The binder covers a mostly helical surface on the cytochrome b5 heme-binding domain of Volvox carteri nitrate reductase [NADH], where exposed hydrophobic side chains lie among serines and acidic residues.

Target sequence: PRQYTMEEVAAHNTEESCWFVHGGKVYDATPYLDEHPGGAESILIVAGADATDEFNSIHSSKAKAMLAQYYIGDLV

Starting antibody Fv: VH: QVQLVQSGAEVKKPGASVKVSCKAFGYSITFYIIHWVRQAPGQGLEWVGWIYAKSGRTRYAQKFQGRVTMTRDTSISTAYMELSRLRSDDTAVYYCARADFISPTYLDSWGQGTMVTVSS VL: DIQMTQSPSSVSASVGDRVTIACQASQYLRNNLNWYQQRPGKAPQLLIYAASNLQSGVPSRFSGSGSGTDFTLTINSLQPEDFATYYCQQLKNLVVTFGGGTKLEIK

A model of the two together, with the target as the first chain:
């Protein structure tokens, strides 16, 4: 899989390009922003950052499994 | 139940800085966004910016970019706003208000306000 | 860079009256529009979130309606404690804008 540094992830912190890290994996959430049930704003707050704690505090096992379609690589 | 308590009134001269604190009682601010909103005497509400307490990420209104710094200390559930190079038109009541991470579009709790007066 | 136009800027009314306050957004908000009440000398308080949902503890004489760009706050049967200033507010792309406010005064 592709590998990314946190510096690379941090550059993707806008509604035009929105990535985050969950559990050491990097996800591109850009195509999901308009479809997120909790709204784009809660994702945009953590854009470009490690959101493991936020995601785990809110989301079910089913929601975590849905992340797979937005997976783009691993954090180094 | 939820209470945000702000630091006391400040009187400042033009060119000085002010730092206002906002302490949450009864909960940790970690997964909350703290907004700062000001109101000049007889005027409406003006958004200054927000800070997400867990990460420290901020967003500032363009008008304040370069003069405002928002910080926090999650260990004491306290957010701060510092405004520098004060001028007389910065005289206002400064409010903190919170939004939770899950429903971030509205401000469900407000501090009592801090009057900042800038005069020569 | 959403502008919020709130009207009227002030209104005089009597206890028992019905008052309607309007808020118009320069861009589509769907239902992401909130209303706040500010009594003189006090901090604002949330009344209505997501256009039409009453915040806990808010009397049922308050209601919100609208979607998209046009929103309305209605107060039925005004009470003495309702004489205050009312603000609409939006948050889009993590930027907040308030309306200019509507001052509701005793006639």

Numbering is sequential along each chain and follows no antibody scheme. All structures and effects on binding are computed, and none has been tested experimentally.

At the start, the heavy-chain CDR loops surround target I45 and reach the acidic pair D53 and E54, while light-chain CDR-L3 lies against target E41. Each round modifies the baseline, meaning the best design so far.

## Round 1: CDR-H3 and CDR-L3

The sequence containing heavy-chain P104G + light-chain L94I is predicted to bind far more loosely. In the baseline, the proline rests on target E41, S42 and I45, and the leucine on E41, L44 and I45. The variant cannot be placed reliably. Glycine may cost contact and loosen the loop, but the changes cannot be separated.

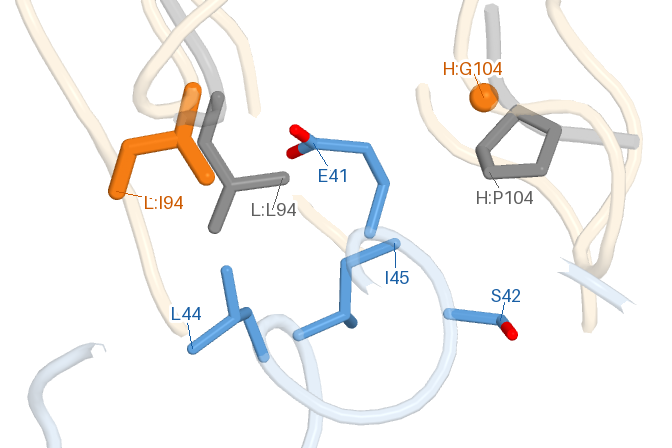
Heavy-chain P104G + light-chain L94I overlaid on the baseline pose near target E41, S42, L44 and I45, with old side chains gray, new ones orange and target residues blue. Only one of the repeated predictions is pictured each time, with dashes for its possible hydrogen bonds; the text follows the consensus of the predictions, so the two can differ.

## Round 2: CDR-H2, CDR-H3 and CDR-L3

The model suggests that heavy-chain K54Y + R57L + F101S + light-chain K92H leaves affinity lower than before. No dependable pose emerges. The changes remove the lysine that pairs with target D53 and E54, the arginine that hydrogen-bonds to the target backbone, and the ring covering target I45 and V46. Any of these could matter; light-chain K92 only grazes target E41.

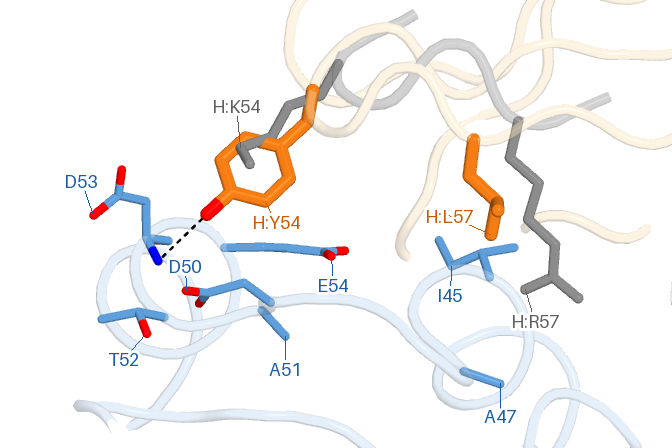
Heavy-chain K54Y + R57L beside target I45, A47, D53 and E54.

## Round 3: CDR-H2 and CDR-H3

Heavy-chain Y52V + F101W + I102L + P104S, compared with the baseline, is predicted to reduce affinity sharply. Valine cannot reproduce the tyrosine's hydrogen bond to target E54, and the CDR-H3 residues facing target S42, I45 and I58 change together. Without a trustworthy pose, the cause stays unresolved.

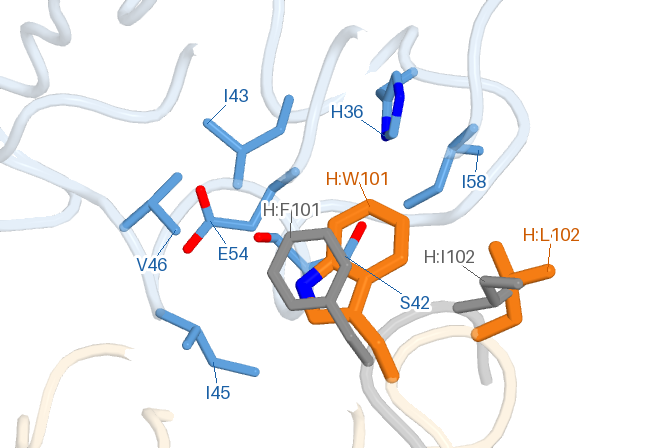
Heavy-chain F101W + I102L overlaid on the baseline pose near target S42, V46, E54 and I58.

## Round 4: CDR-H1, CDR-H3 and CDR-L3

Within the binder, heavy-chain I33P + F101W + I102A + light-chain V95I hardly alters predicted affinity. Proline keeps the contact with target I45. Tryptophan trades target V46 for I58, which the shorter alanine largely releases, and light-chain position 95 makes no lasting contact. Gains and losses may cancel, and the starting design remains the baseline.

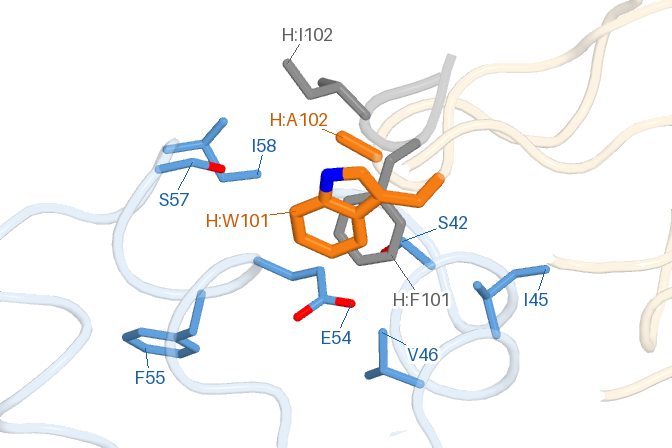
Heavy-chain F101W + I102A with target S42, I45, E54 and I58.

## Round 5: Heavy-chain 54 and 104

Heavy-chain K54R + P104G greatly weakens modelled binding. The variant's placement is uncertain. Arginine retains the positive charge facing target D53 and E54, whereas glycine removes the ring lying on target E41, S42 and I45. Suspicion falls on glycine, shared with round 1, although neither round isolates it.

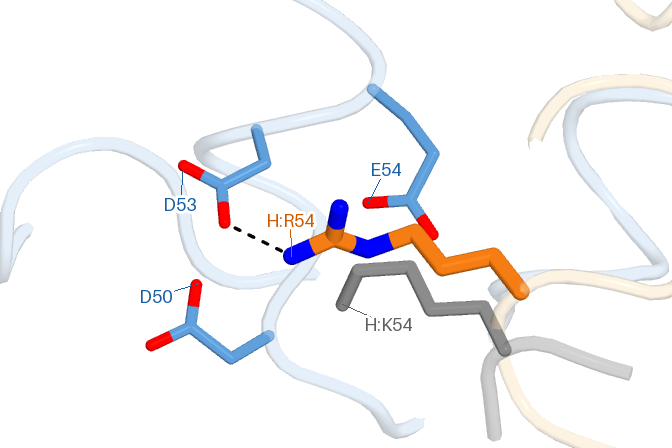
Heavy-chain K54R near target D50, D53 and E54.

## Round 6: Heavy-chain 32

The sequence containing heavy-chain Y32S is predicted to bind about as tightly as the baseline. Neither side chain at this CDR-H1 position touches the target consistently, which probably explains the tolerance. Heavy-chain K54 loses its salt bridge to target E54 at no evident cost. The change is not kept.

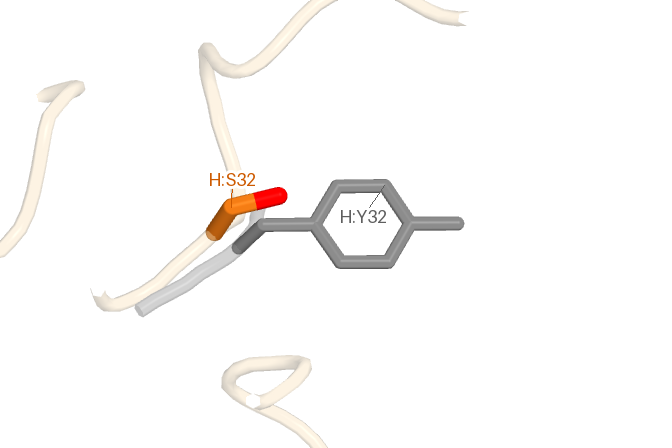
Heavy-chain Y32S, with no target residue near enough to draw.

## Round 7: Heavy-chain 31 and 101

The model suggests that heavy-chain F31T + F101D lowers affinity. Threonine gives up the ring's contacts with target D53 and E54. Aspartate only brushes target S42 and I45, where phenylalanine covers both along with V46 and E54. Heavy-chain Y52 also loses its hydrogen bond to target E54. Lost aromatic surface and added negative charge near an acidic patch are both plausible causes.

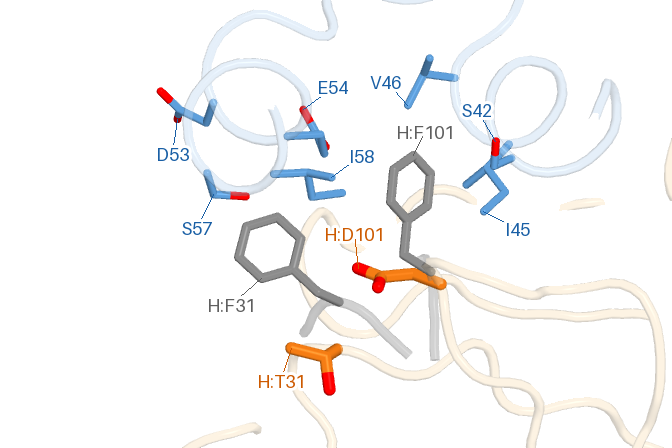
Heavy-chain F31T + F101D with target S42, I45, V46, D53 and E54.

## Round 8: Heavy-chain 101

Heavy-chain F101W, compared with the baseline, is predicted to enhance affinity. Tryptophan keeps the contacts with target S42, V46 and E54 and exchanges I45 for F55, so the larger ring seems to fill this site better. Its companions in rounds 3 and 4 presumably mask that benefit. The change enters the baseline.

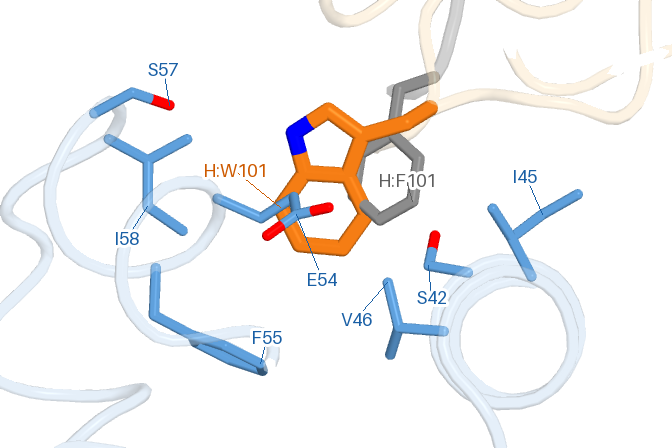
Heavy-chain F101W among target S42, I45, V46, E54 and F55.

## Round 9: Heavy-chain 57 and 104

Within the binder, heavy-chain R57K + P104A greatly decreases predicted affinity. Arginine hydrogen-bonds to the backbone of target N13, L44 and I45, while lysine scarcely reaches L44. The pose shifts, leaving alanine with just a faint touch on target S42. Lysine probably cannot replace the branched guanidinium group, which can engage several carbonyls at once, though alanine may contribute to the loss.

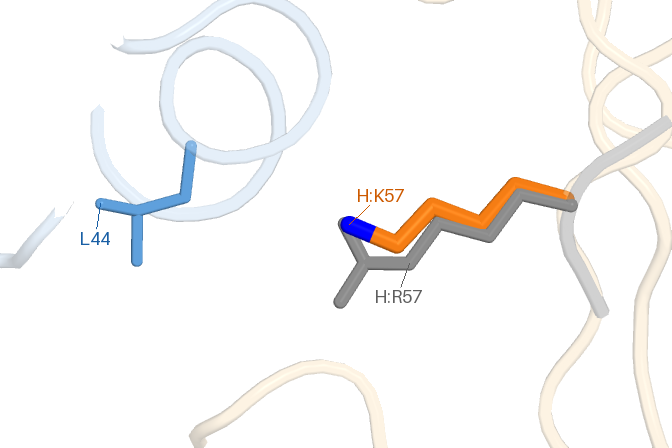
Heavy-chain R57K near target L44, with the old binder overlaid on the new pose.

## Round 10: Heavy-chain 102 and light-chain 91

Heavy-chain I102A + light-chain L91M strengthens modelled binding. The contacts do not explain why: alanine gives up the isoleucine's contact with target I58, and methionine touches target E41 less than leucine does. Both changes are carried forward, with neither credited alone.

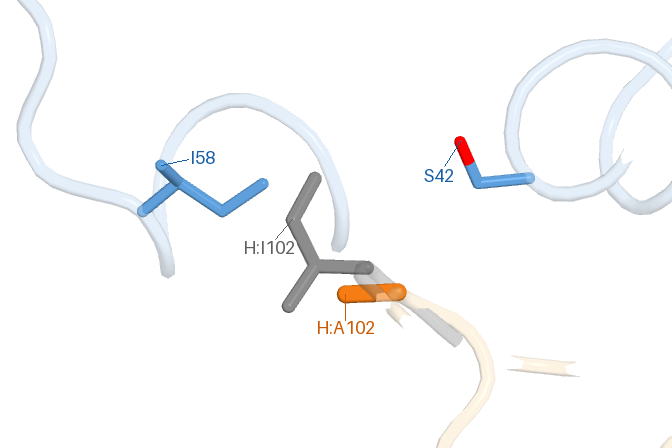
Heavy-chain I102A beside target S42 and I58.

## Round 11: CDR-H2 and CDR-L3

The sequence containing heavy-chain Y52R + K54Q + R57Q + light-chain L94Q is predicted to bind much more loosely. The new arginine pairs with target E54, but heavy-chain position 54 loses its salt bridges and position 57 its bonds to the target backbone. Light-chain Q94 replaces packing against target E41, L44 and I45 with hydrogen bonds. The new polar contacts apparently fail to repay these losses.

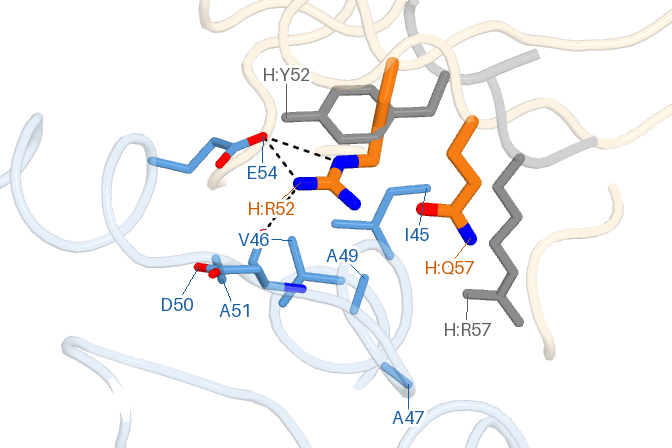
Heavy-chain Y52R + R57Q with target I45, V46, D50 and E54.

## Round 12: Heavy-chain 104

The model suggests that heavy-chain P104A leaves affinity roughly where it was. Alanine still rests against target E41 and S42, though no longer against I45. The proline ring therefore looks dispensable, which points to heavy-chain R57K as the likelier problem in round 9, albeit on a different baseline. Proline stays in the baseline.

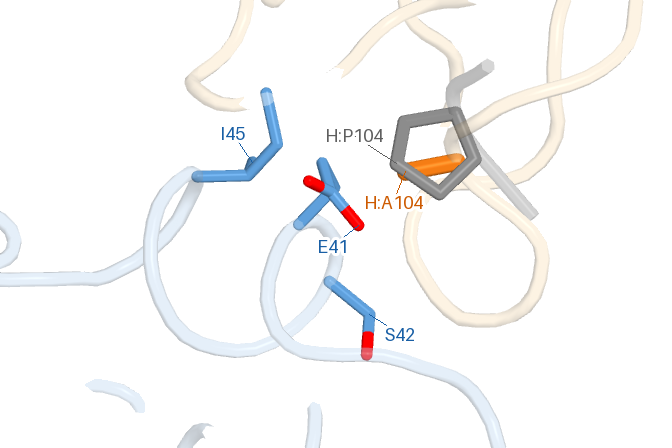
Heavy-chain P104A against target E41, S42 and I45.

## Round 13: Heavy-chain 52, 57, 101 and light-chain 91

Heavy-chain Y52D + R57I + W101I + light-chain M91Y is predicted to reduce affinity steeply from the baseline. The pose moves. Aspartate puts a negative charge beside target E54, heavy-chain I57 has no side-chain donor for the target backbone, and heavy-chain I101 merely skims target I45, giving up the tryptophan's broad contact. All are plausible liabilities. Light-chain position 91 stays marginal to target E41.

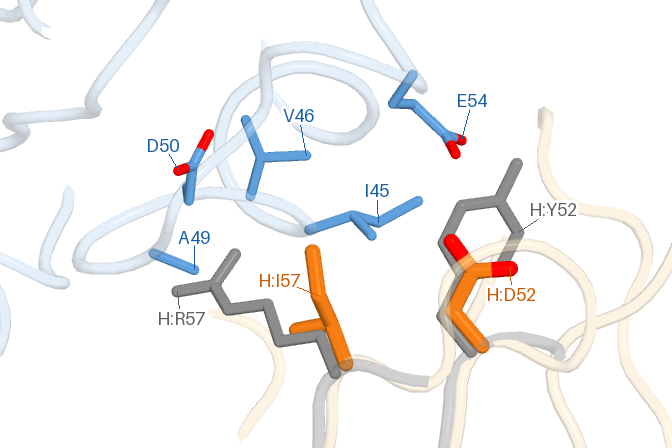
Heavy-chain Y52D + R57I near target I45, V46, A49 and E54, with the old binder overlaid on the new pose.

## Round 14: CDR-H3, CDR-L1 and CDR-L3

Within the binder, heavy-chain D100F + P104A + light-chain R30Y + V95I increases predicted affinity. Phenylalanine reaches target I58, where aspartate has no steady partner, and tyrosine settles on target P37, which arginine only grazes. Light-chain I95 makes no lasting contact.

The backbones of heavy-chain W101, A102 and A104 now hydrogen-bond to target S42, and light-chain N32 bonds to the backbone of target P37. Added nonpolar contact and a better-seated CDR-H3 may explain the gain, but no single change is isolated. All four join the baseline.

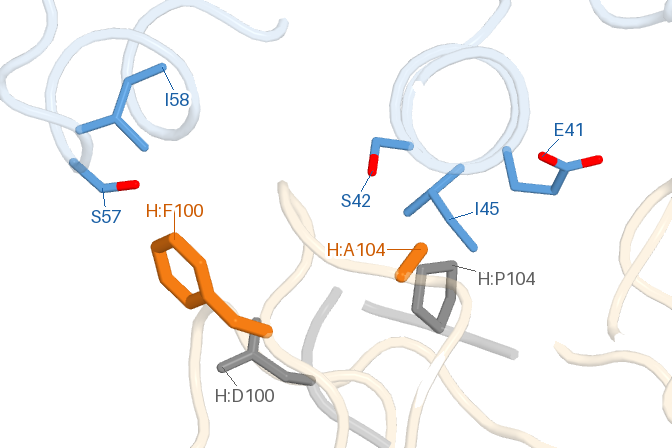
Heavy-chain D100F + P104A with target E41, S42 and I58.

## Round 15: Heavy-chain 101 and light-chain 32, 91, 93

Heavy-chain W101F + light-chain N32P + M91L + N93Y weakens modelled binding. Phenylalanine keeps target E54 and I58 but loses S42, V46 and F55, along with the tryptophan's hydrogen bonds to target S57 and the E54 backbone. Proline drops the bond to target P37. Tyrosine lies against target E15, A40 and L44 and hydrogen-bonds to D34, apparently without making up the difference.

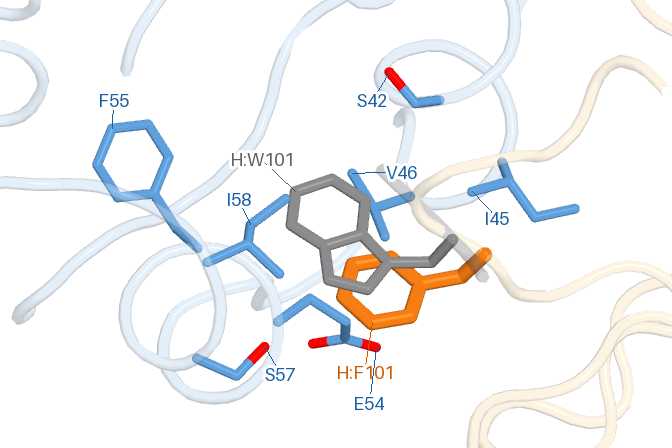
Heavy-chain W101F among target S42, V46, E54, F55, S57 and I58.

## Round 16: Heavy-chain 101 and light-chain 91

The sequence containing heavy-chain W101F + light-chain M91L is predicted to bind far more loosely. Phenylalanine again lacks the indole's reach and hydrogen bonds, while either light-chain residue hardly meets target E41. Together with round 8, this suggests that losing tryptophan is the main cost. The milder loss in round 15 hints that its additional changes partly compensate.

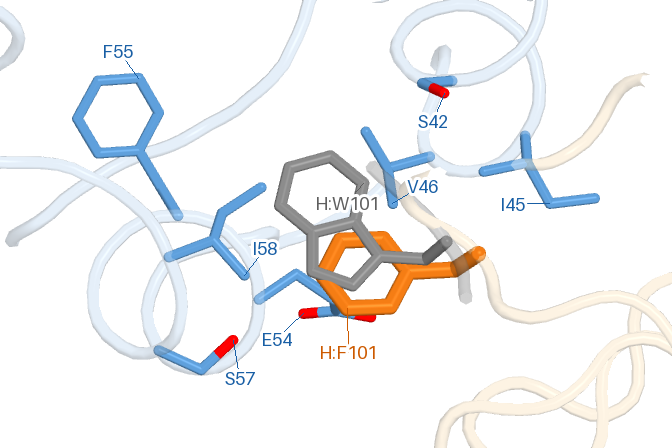
Heavy-chain W101F beside target V46, E54, F55 and S57.

## Round 17: Heavy-chain 52, 100, 103 and light-chain 93

The model suggests that heavy-chain Y52F + F100M + S103A + light-chain N93D leaves affinity much lower than before. Heavy-chain F52 preserves the ring contacts but lacks the hydroxyl that bonds to target E54. Methionine largely releases target I58, and heavy-chain position 103 stays peripheral. Light-chain D93 turns a hydrogen bond with target E15 into a close approach of like charges. Repulsion and lost contacts may both contribute.

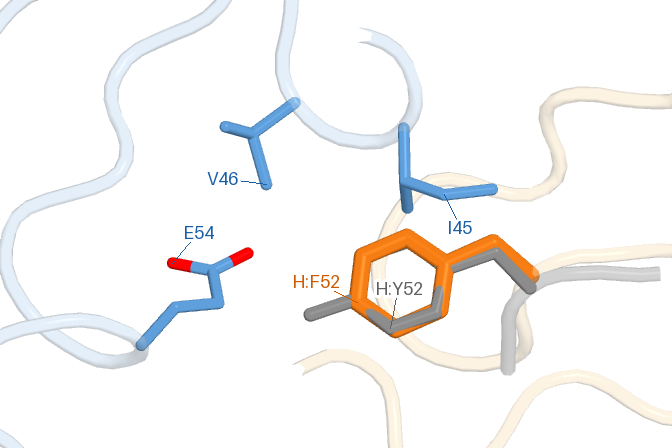
Heavy-chain Y52F near target I45, V46 and E54.

## The resulting design

The best design comes from round 14 and is predicted to bind far more tightly than the start. It carries heavy-chain D100F + F101W + I102A + P104A and light-chain R30Y + L91M + V95I.

Final sequence: VH: QVQLVQSGAEVKKPGASVKVSCKAFGYSITFYIIHWVRQAPGQGLEWVGWIYAKSGRTRYAQKFQGRVTMTRDTSISTAYMELSRLRSDDTAVYYCARAFWASATYLDSWGQGTMVTVSS VL: DIQMTQSPSSVSASVGDRVTIACQASQYLYNNLNWYQQRPGKAPQLLIYAASNLQSGVPSRFSGSGSGTDFTLTINSLQPEDFATYYCQQMKNLIVTFGGGTKLEIK

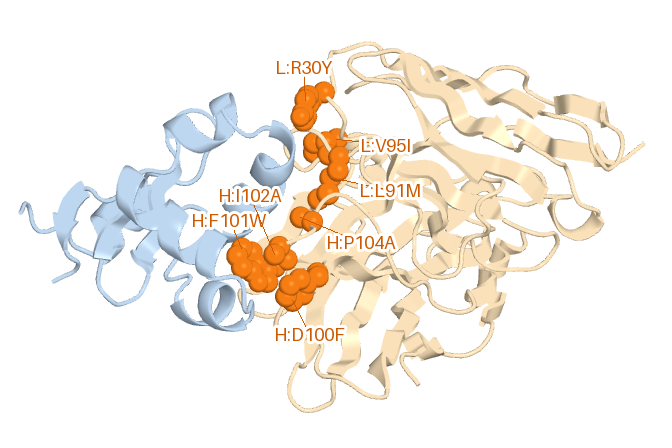
The whole final complex, with the target pale blue, the binder pale orange and side chains that differ from the start as orange spheres.

The predictions favor tryptophan at heavy-chain 101, set among target S42, V46, E54, F55 and I58; it is the only gain traced to a single change. Alanines at heavy-chain 102 and 104 are compatible with a loop whose backbone bonds to target S42. Aromatics at heavy-chain 100 and light-chain 30 cover target I58 and P37, though their support comes from combined changes, as does that for light-chain M91.

Combined changes also suggest keeping CDR-H2 intact: heavy-chain Y52 offers a ring and hydroxyl to target E54, heavy-chain K54 a positive charge to target D53 and E54, and heavy-chain R57 hydrogen bonds to the backbone around target I45. The favored designs retain heavy-chain F31 over the acidic pair, hydrophobic light-chain L94 against target L44 and I45, and neutral, polar light-chain N93 beside target E15.

The predictions disfavor variants that place acidic side chains near target E54 or E15, shrink heavy-chain 101, replace heavy-chain R57 or put glycine at heavy-chain 104.